A glutamate in a loop between strands stands out at this site on the archaeal UPF0248 protein CBNPKNJC_00002, because the starting nanobody's CDR2 surrounds it with hydrogen bonds. Beside it, CDR1 covers a largely hydrophobic patch, while CDR3 lies against a helix. All structures and binding changes described here are computed by a model, and none is measured.

The target sequence is: MKVREILNKVKWDERMDSDQLEVVYLHRGAPDDLKKIYGREIVNIGTSFLSLKAEGAEIPYHRIVKILYEGEVLFERKK

The starting nanobody is: EVQLVESGGGLVQAGGSLRLSCVASGISSLSPLMAWYRQPPGNERDWVATITSRTIKYADSVKGRFTVSRDNAKNTLYLQMNSLEPEDTATYYCWDVGHAIWGQGTLVTVSS

Co-folded model of the target and the binder:
Amino acid sequence: MKVREILNKVKWDERMDSDQLEVVYLHRGAPDDLKKIYGREIVNIGTSFLSLKAEGAEIPYHRIVKILYEGEVLFERKK
Amino acid sequence: EVQLVESGGGLVQAGGSLRLSCVASGISSLSPLMAWYRQPPGNERDWVATITSRTIKYADSVKGRFTVSRDNAKNTLYLQMNSLEPEDTATYYCWDVGHAIWGQGTLVTVSS
Repeated sequence: MKVREILNKVKWDERMDSDQLEVVYLHRGAPDDLKKIYGREIVNIGTSFLSLKAEGAEIPYHRIVKILYEGEVLFERKK
Repeated sequence: EVQLVESGGGLVQAGGSLRLSCVASGISSLSPLMAWYRQPPGNERDWVATITSRTIKYADSVKGRFTVSRDNAKNTLYLQMNSLEPEDTATYYCWDVGHAIWGQGTLVTVSS
């Protein structure tokens, strides 16, 4: 699945509202081991990692389990 | 296998109309985010329109002449093109953002 391609298409497209982009990823210690961030929190979409505004926060793409836009599911990883 | 297939292209005289279809197979539904692009002969692929769950946006060059719609029951995205101009000559592609796939393209030729 092309998580990086989806994120690049939505995050950097000026026609899209990045506040409507939601990314859910595996995060040990969070409720149900899942954490959600919004597109506005993304500062870089790298080759191997998604970089967030929070200092030092990088998320490997394989930890991303769901992407939503305007509350609708764009991508959901199969178990 | 997931596929998008565009159809409805052809030769039309300036001022005419065409309706393009983009049909998905191998998936239960089109993603909430779909777009139309076009590639004029010898040029790069240009954005035409984007449809989301809440909005539809058009390139300035087609606004007022082109209309995007979708029929979720038929898993189909449409592009209604009116008042066609020779500058609209291109191969038209649909793009499914959530599945990250392009269609094959359908050629539209507008003669003067």

Residues are numbered sequentially along each chain, without an antibody numbering scheme. Every mutation is in the binder, and the starting nanobody is the first running best.

The first design is Ser53Ala, in CDR2, where the serine hydrogen-bonds to target Glu70 through both backbone and side chain. When binding is assessed, the variant is predicted to bind about as strongly as the running best. Alanine keeps only the backbone bond, which suggests that the hydroxyl adds little. Ser53 stays.

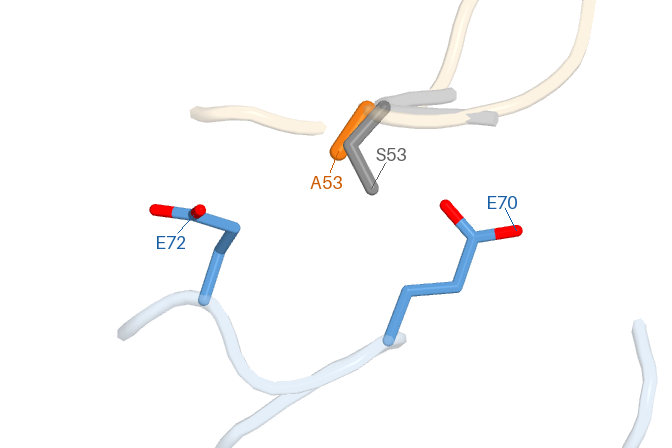
Ser53Ala beside target Glu70 and Glu72, with the old side chain gray, the new one orange and target residues blue. Throughout, dashed lines are the polar contacts of just the one model drawn; a bond that most other predictions lack is treated as absent in the text.

Arg54Lys changes the next residue, which hydrogen-bonds to target Gln20, rests against Glu70 and bonds to it through the backbone. With lysine installed, the nanobody is predicted to be a roughly equivalent binder. The Glu70 contacts survive, but the Gln20 bond goes, as does the packing of binder Lys57 against target Arg15. Neither appears essential, though the running best keeps its arginine.

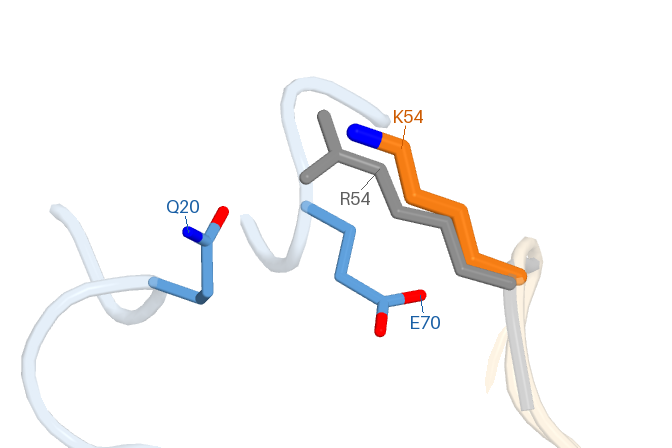
Arg54Lys beside target Gln20 and Glu70.

Leu33Trp + Val97Ile alters a CDR1 leucine touching target Met16, Tyr69 and Leu74, and a CDR3 valine touching target Lys9. If the pair is introduced, the predicted verdict is severe impairment. The model cannot place this variant reliably. Tryptophan may overfill the hydrophobic patch, but neither mutation is tested alone, and both are dropped.

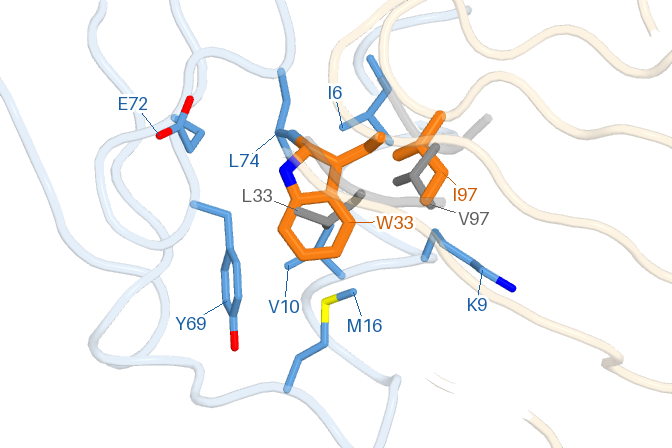
Leu33Trp + Val97Ile among target residues including Lys9, Met16, Tyr69 and Leu74.

Pro32Phe replaces a CDR1 proline lying against target Glu72 and Leu74. Next to the running best, the variant is predicted to bind better. Phenylalanine keeps those contacts and also reaches target Tyr69. Some packing is lost elsewhere, between binder Leu33, Thr52 and Lys57 and target Tyr69, Met16 and Arg15 respectively, but the broad ring probably compensates by covering more of the strands. This design becomes the running best.

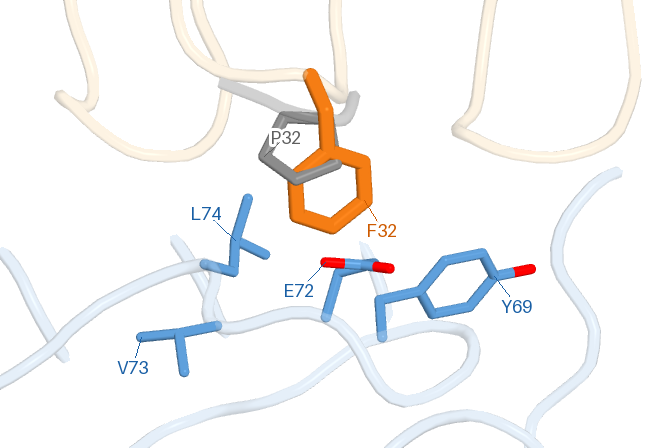
Pro32Phe beside target Tyr69, Glu72, Val73 and Leu74.

His99Ser shortens a CDR3 residue that only grazes target Lys2. In the model, the variant binds far less strongly than the running best. No dependable complex emerges, and so faint a contact does not explain so large a loss. His99 is retained.

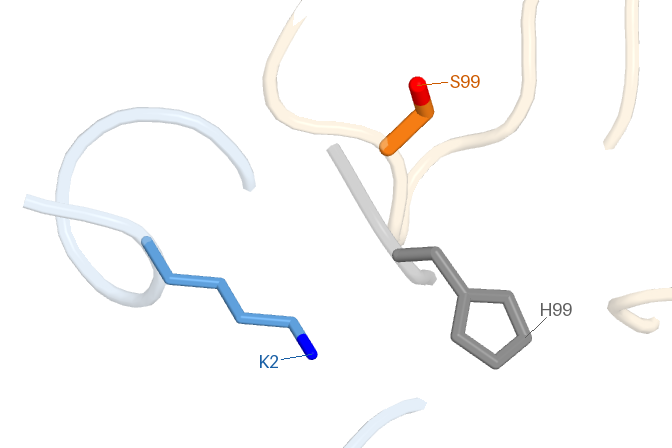
His99Ser laid onto the earlier design's pose, near target Lys2.

Phe32Leu puts a branched aliphatic group in place of the ring that meets target Tyr69, Glu72 and Leu74. With leucine installed, the nanobody is expected to be a much inferior binder. Its position on the target is uncertain, but the result suggests that hydrophobicity alone is not enough here. Phe32 stays.

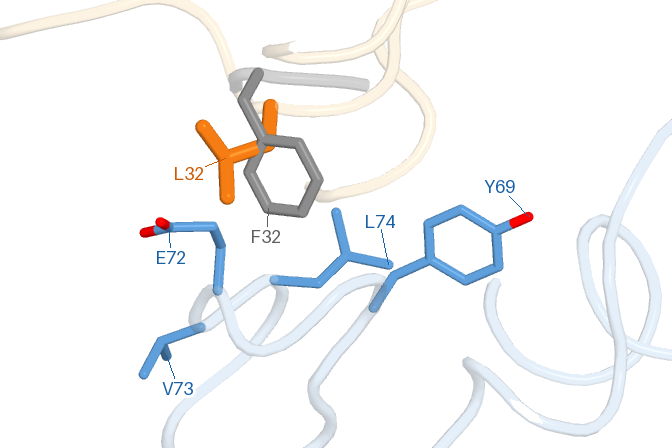
Phe32Leu laid onto the earlier design's pose, beside target Tyr69, Glu72, Val73 and Leu74.

Ser31Arg changes a CDR1 serine in glancing contact with target Leu74. Introducing it brings a large predicted impairment, with no trustworthy placement of the binder. A long, charged side chain may be hard to accommodate at the rim of the hydrophobic patch, and the serine is kept.

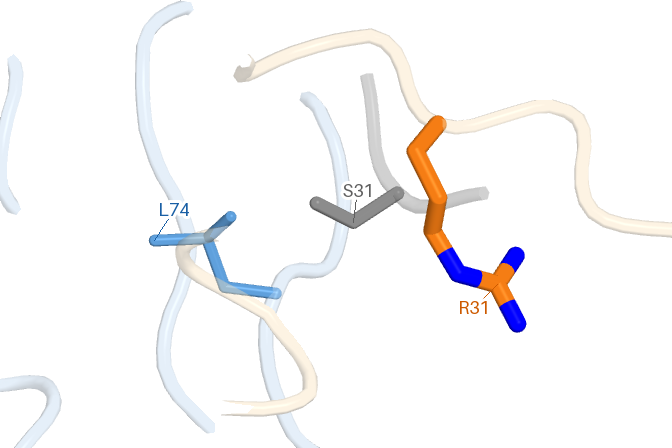
Ser31Arg beside target Leu74.

Phe32Gln + Leu33Ile changes both the ring against target Tyr69, Glu72 and Leu74 and the leucine against target Met16 and Leu74. Compared with the running best, the variant is predicted to bind far worse, and its contacts cannot be assigned. A polar amide may suit the patch poorly, or isoleucine's branch near the backbone may disturb the loop. The effects cannot be separated, and neither mutation is kept.

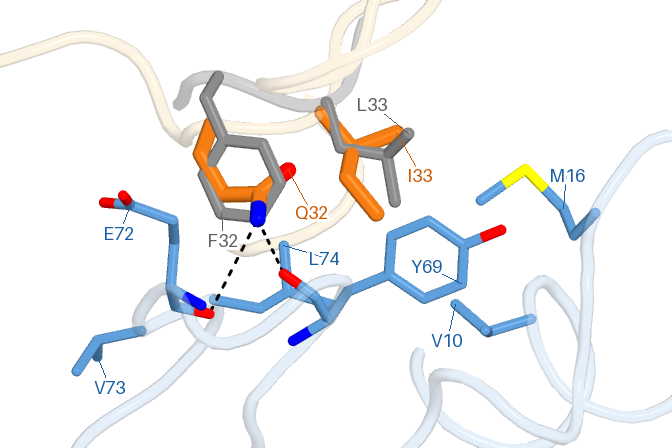
Phe32Gln + Leu33Ile among target residues including Met16, Tyr69, Glu72 and Leu74.

Ser53Asp + Gly98Phe replaces the serine bonded to target Glu70 and a CDR3 glycine that brushes target Lys2, Ile6 and Leu74. Computed binding is much weaker than for the running best, and the model settles on no convincing arrangement. Aspartate could repel Glu70, while phenylalanine could demand room that glycine does not need. Either might be responsible, and the pair is set aside.

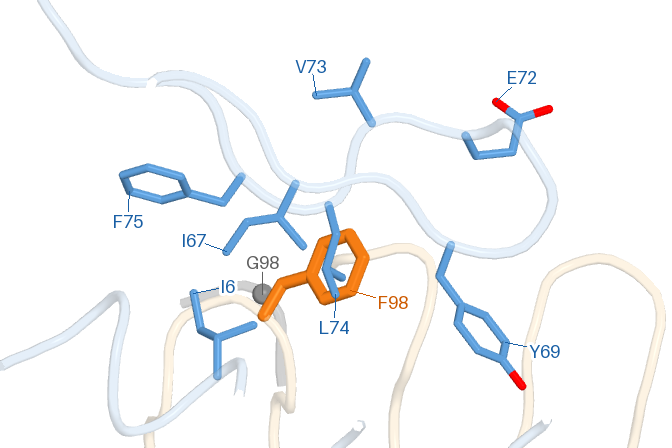
Gly98Phe laid onto the earlier design's pose, among target residues including Ile6, Tyr69, Leu74 and Phe75.

Arg54Thr returns to the arginine that engages target Gln20 and Glu70. With threonine in place, the nanobody is predicted to be an inferior binder. Threonine loses Gln20, although it keeps the Glu70 contacts and adds a hydrogen bond there, and binder Ala100 gains contact with target Glu5. Since lysine gives up Gln20 without evident cost, the likelier cause is the loss of positive charge or length beside the acidic Glu70. Arg54 remains.

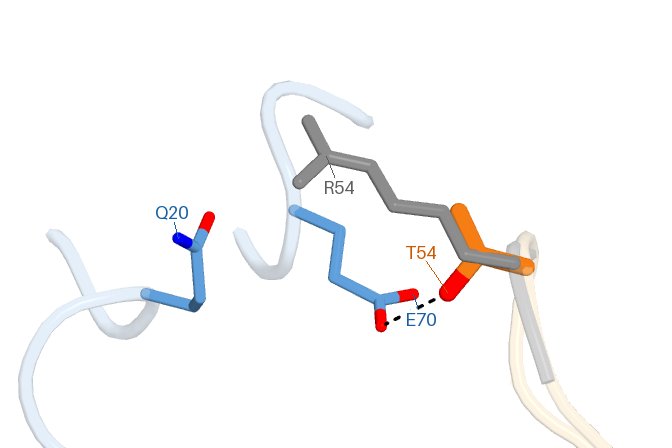
Arg54Thr beside target Gln20 and Glu70.

Thr55Val exchanges a hydroxyl for a methyl group on a CDR2 residue that scarcely reaches target Glu70. If it is introduced, the computed verdict is severe impairment, without a reliable bound structure. The contacts do not account for this, though the similar shapes of the two residues suggest that polarity matters. Valine is not adopted.

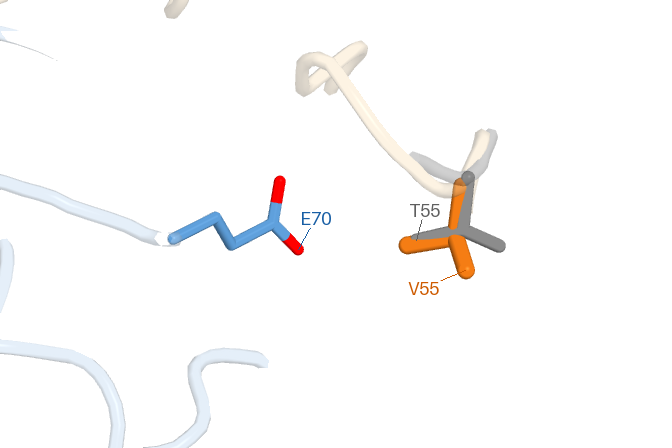
Thr55Val beside target Glu70.

Ser31Leu places a hydrophobic side chain where serine skims target Leu74. Next to the running best, the variant is predicted to bind far worse, and its orientation is unresolved. Leucine and arginine differ in chemistry but are both larger than serine, so size or the missing hydroxyl is the plausible common cause. Ser31 stays.

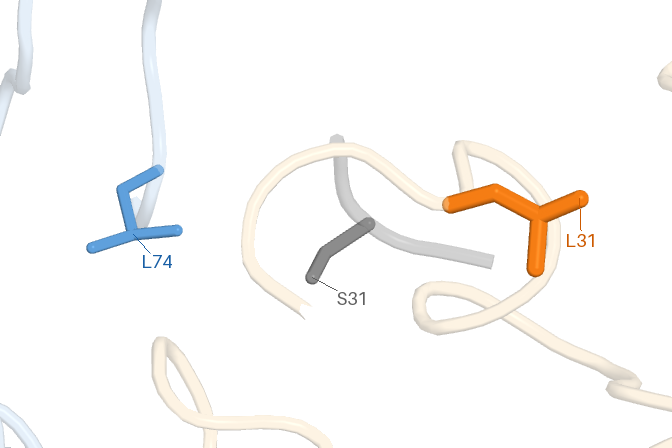
Ser31Leu laid onto the earlier design's pose, beside target Leu74.

Phe32Met substitutes a flexible chain for the ring on target Tyr69, Glu72 and Leu74. As modelled, the variant binds far less strongly than the running best. Methionine still touches Tyr69 and Leu74 but loses Glu72, which both proline and phenylalanine reach. A rigid side chain spanning this surface seems preferable, and Phe32 is retained.

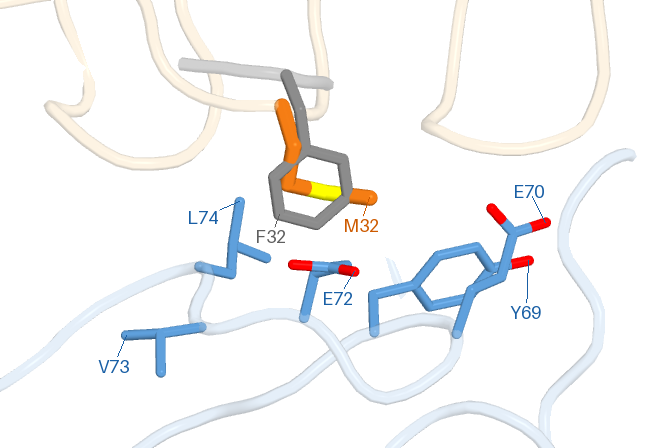
Phe32Met among target residues including Tyr69, Glu72 and Leu74.

Phe32Lys + Ser53Glu puts charges in place of that same ring and of the serine bonded to target Glu70. With both installed, the nanobody is expected to be a far poorer binder, and no credible complex is found. Lysine may be costly to bury, and glutamate may repel Glu70, but their shares are unknown. Both are discarded.

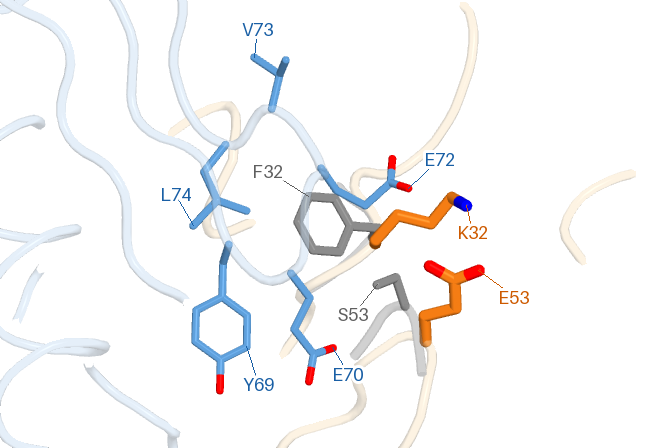
Phe32Lys + Ser53Glu among target residues including Tyr69, Glu70, Glu72 and Leu74.

Thr55Gln + Trp95Leu changes the threonine at the fringe of target Glu70 and a CDR3 tryptophan resting on target Lys9. If the pair is introduced, the predicted verdict is improvement. Glutamine still only grazes Glu70 and leucine still meets Lys9, so the contacts do not explain the gain, and neither mutation can take the credit alone. Glutamine does preserve the polarity that valine removes. Both mutations join Phe32 in the running best.

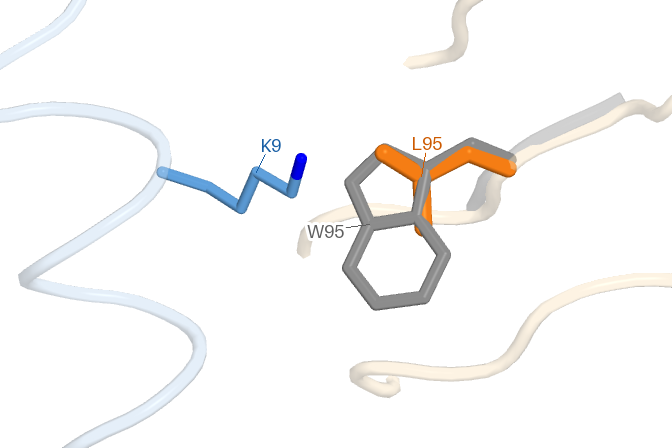
Trp95Leu beside target Lys9.

Val97Tyr enlarges a CDR3 residue that now makes only marginal contact with target Ile6, Lys9, Val10 and Leu74. Compared with the running best, the variant is predicted to bind better. Tyrosine lies against target Lys9, Val10 and Met16 and hydrogen-bonds to Asp13. Its ring probably fills space that valine leaves open, while its hydroxyl finds an acidic partner. Elsewhere, binder Leu33 regains target Tyr69, binder Tyr37 bonds to target Arg15, and the backbone of binder His99 bonds to target Lys2, against which binder Ala100 no longer packs. The mutation is carried forward.

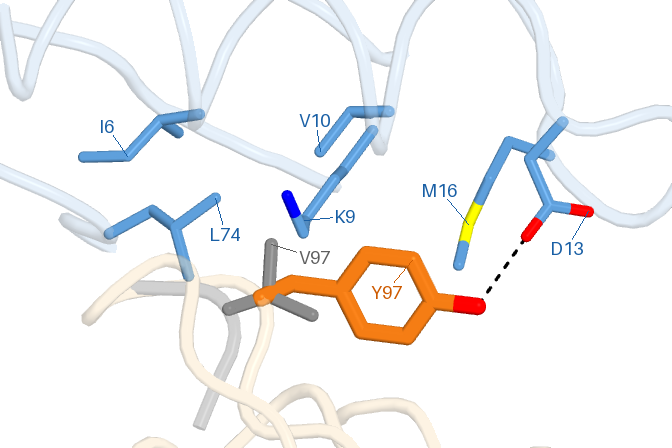
Val97Tyr among target residues including Lys9, Val10, Asp13 and Met16.

The best design overall is Pro32Phe + Thr55Gln + Trp95Leu + Val97Tyr. It is predicted to bind far better than the starting nanobody, and its interface is modelled with confidence.

Its sequence is: EVQLVESGGGLVQAGGSLRLSCVASGISSLSFLMAWYRQPPGNERDWVATITSRQIKYADSVKGRFTVSRDNAKNTLYLQMNSLEPEDTATYYCLDYGHAIWGQGTLVTVSS

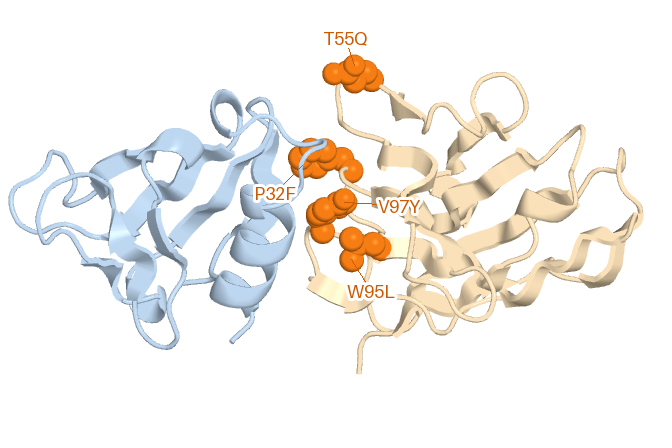
The whole final complex, with the target pale blue, the binder pale orange and the side chains that differ from the start as orange spheres.

For this target, the predictions favor aromatic side chains at binder positions 32 and 97. Phenylalanine at 32 spans target Tyr69, Glu72 and Leu74, with binder Leu33 alongside, and tyrosine at 97 combines packing on the helix with a hydrogen bond to target Asp13. Around target Glu70, they favor hydrogen bonds from binder residues 52 to 54, a small residue at 53, a long, positive one at 54 and a polar one at 55. Leucine at 95 suffices against target Lys9, at least together with binder Gln55, while binder Tyr37, Trp47 and Lys57 hold the target loop bearing Asp13 and Arg15.

The predictions disfavor leucine or methionine at 32, larger residues at 31, threonine at 54, valine at 55 and serine at 99. Polar residues at 32, acids at 53 and bulky rings at 33 or 98 are also suspect, although they appear only in paired mutations. Positions 31, 55 and 99 show that a residue making little contact with the target is not necessarily free to change.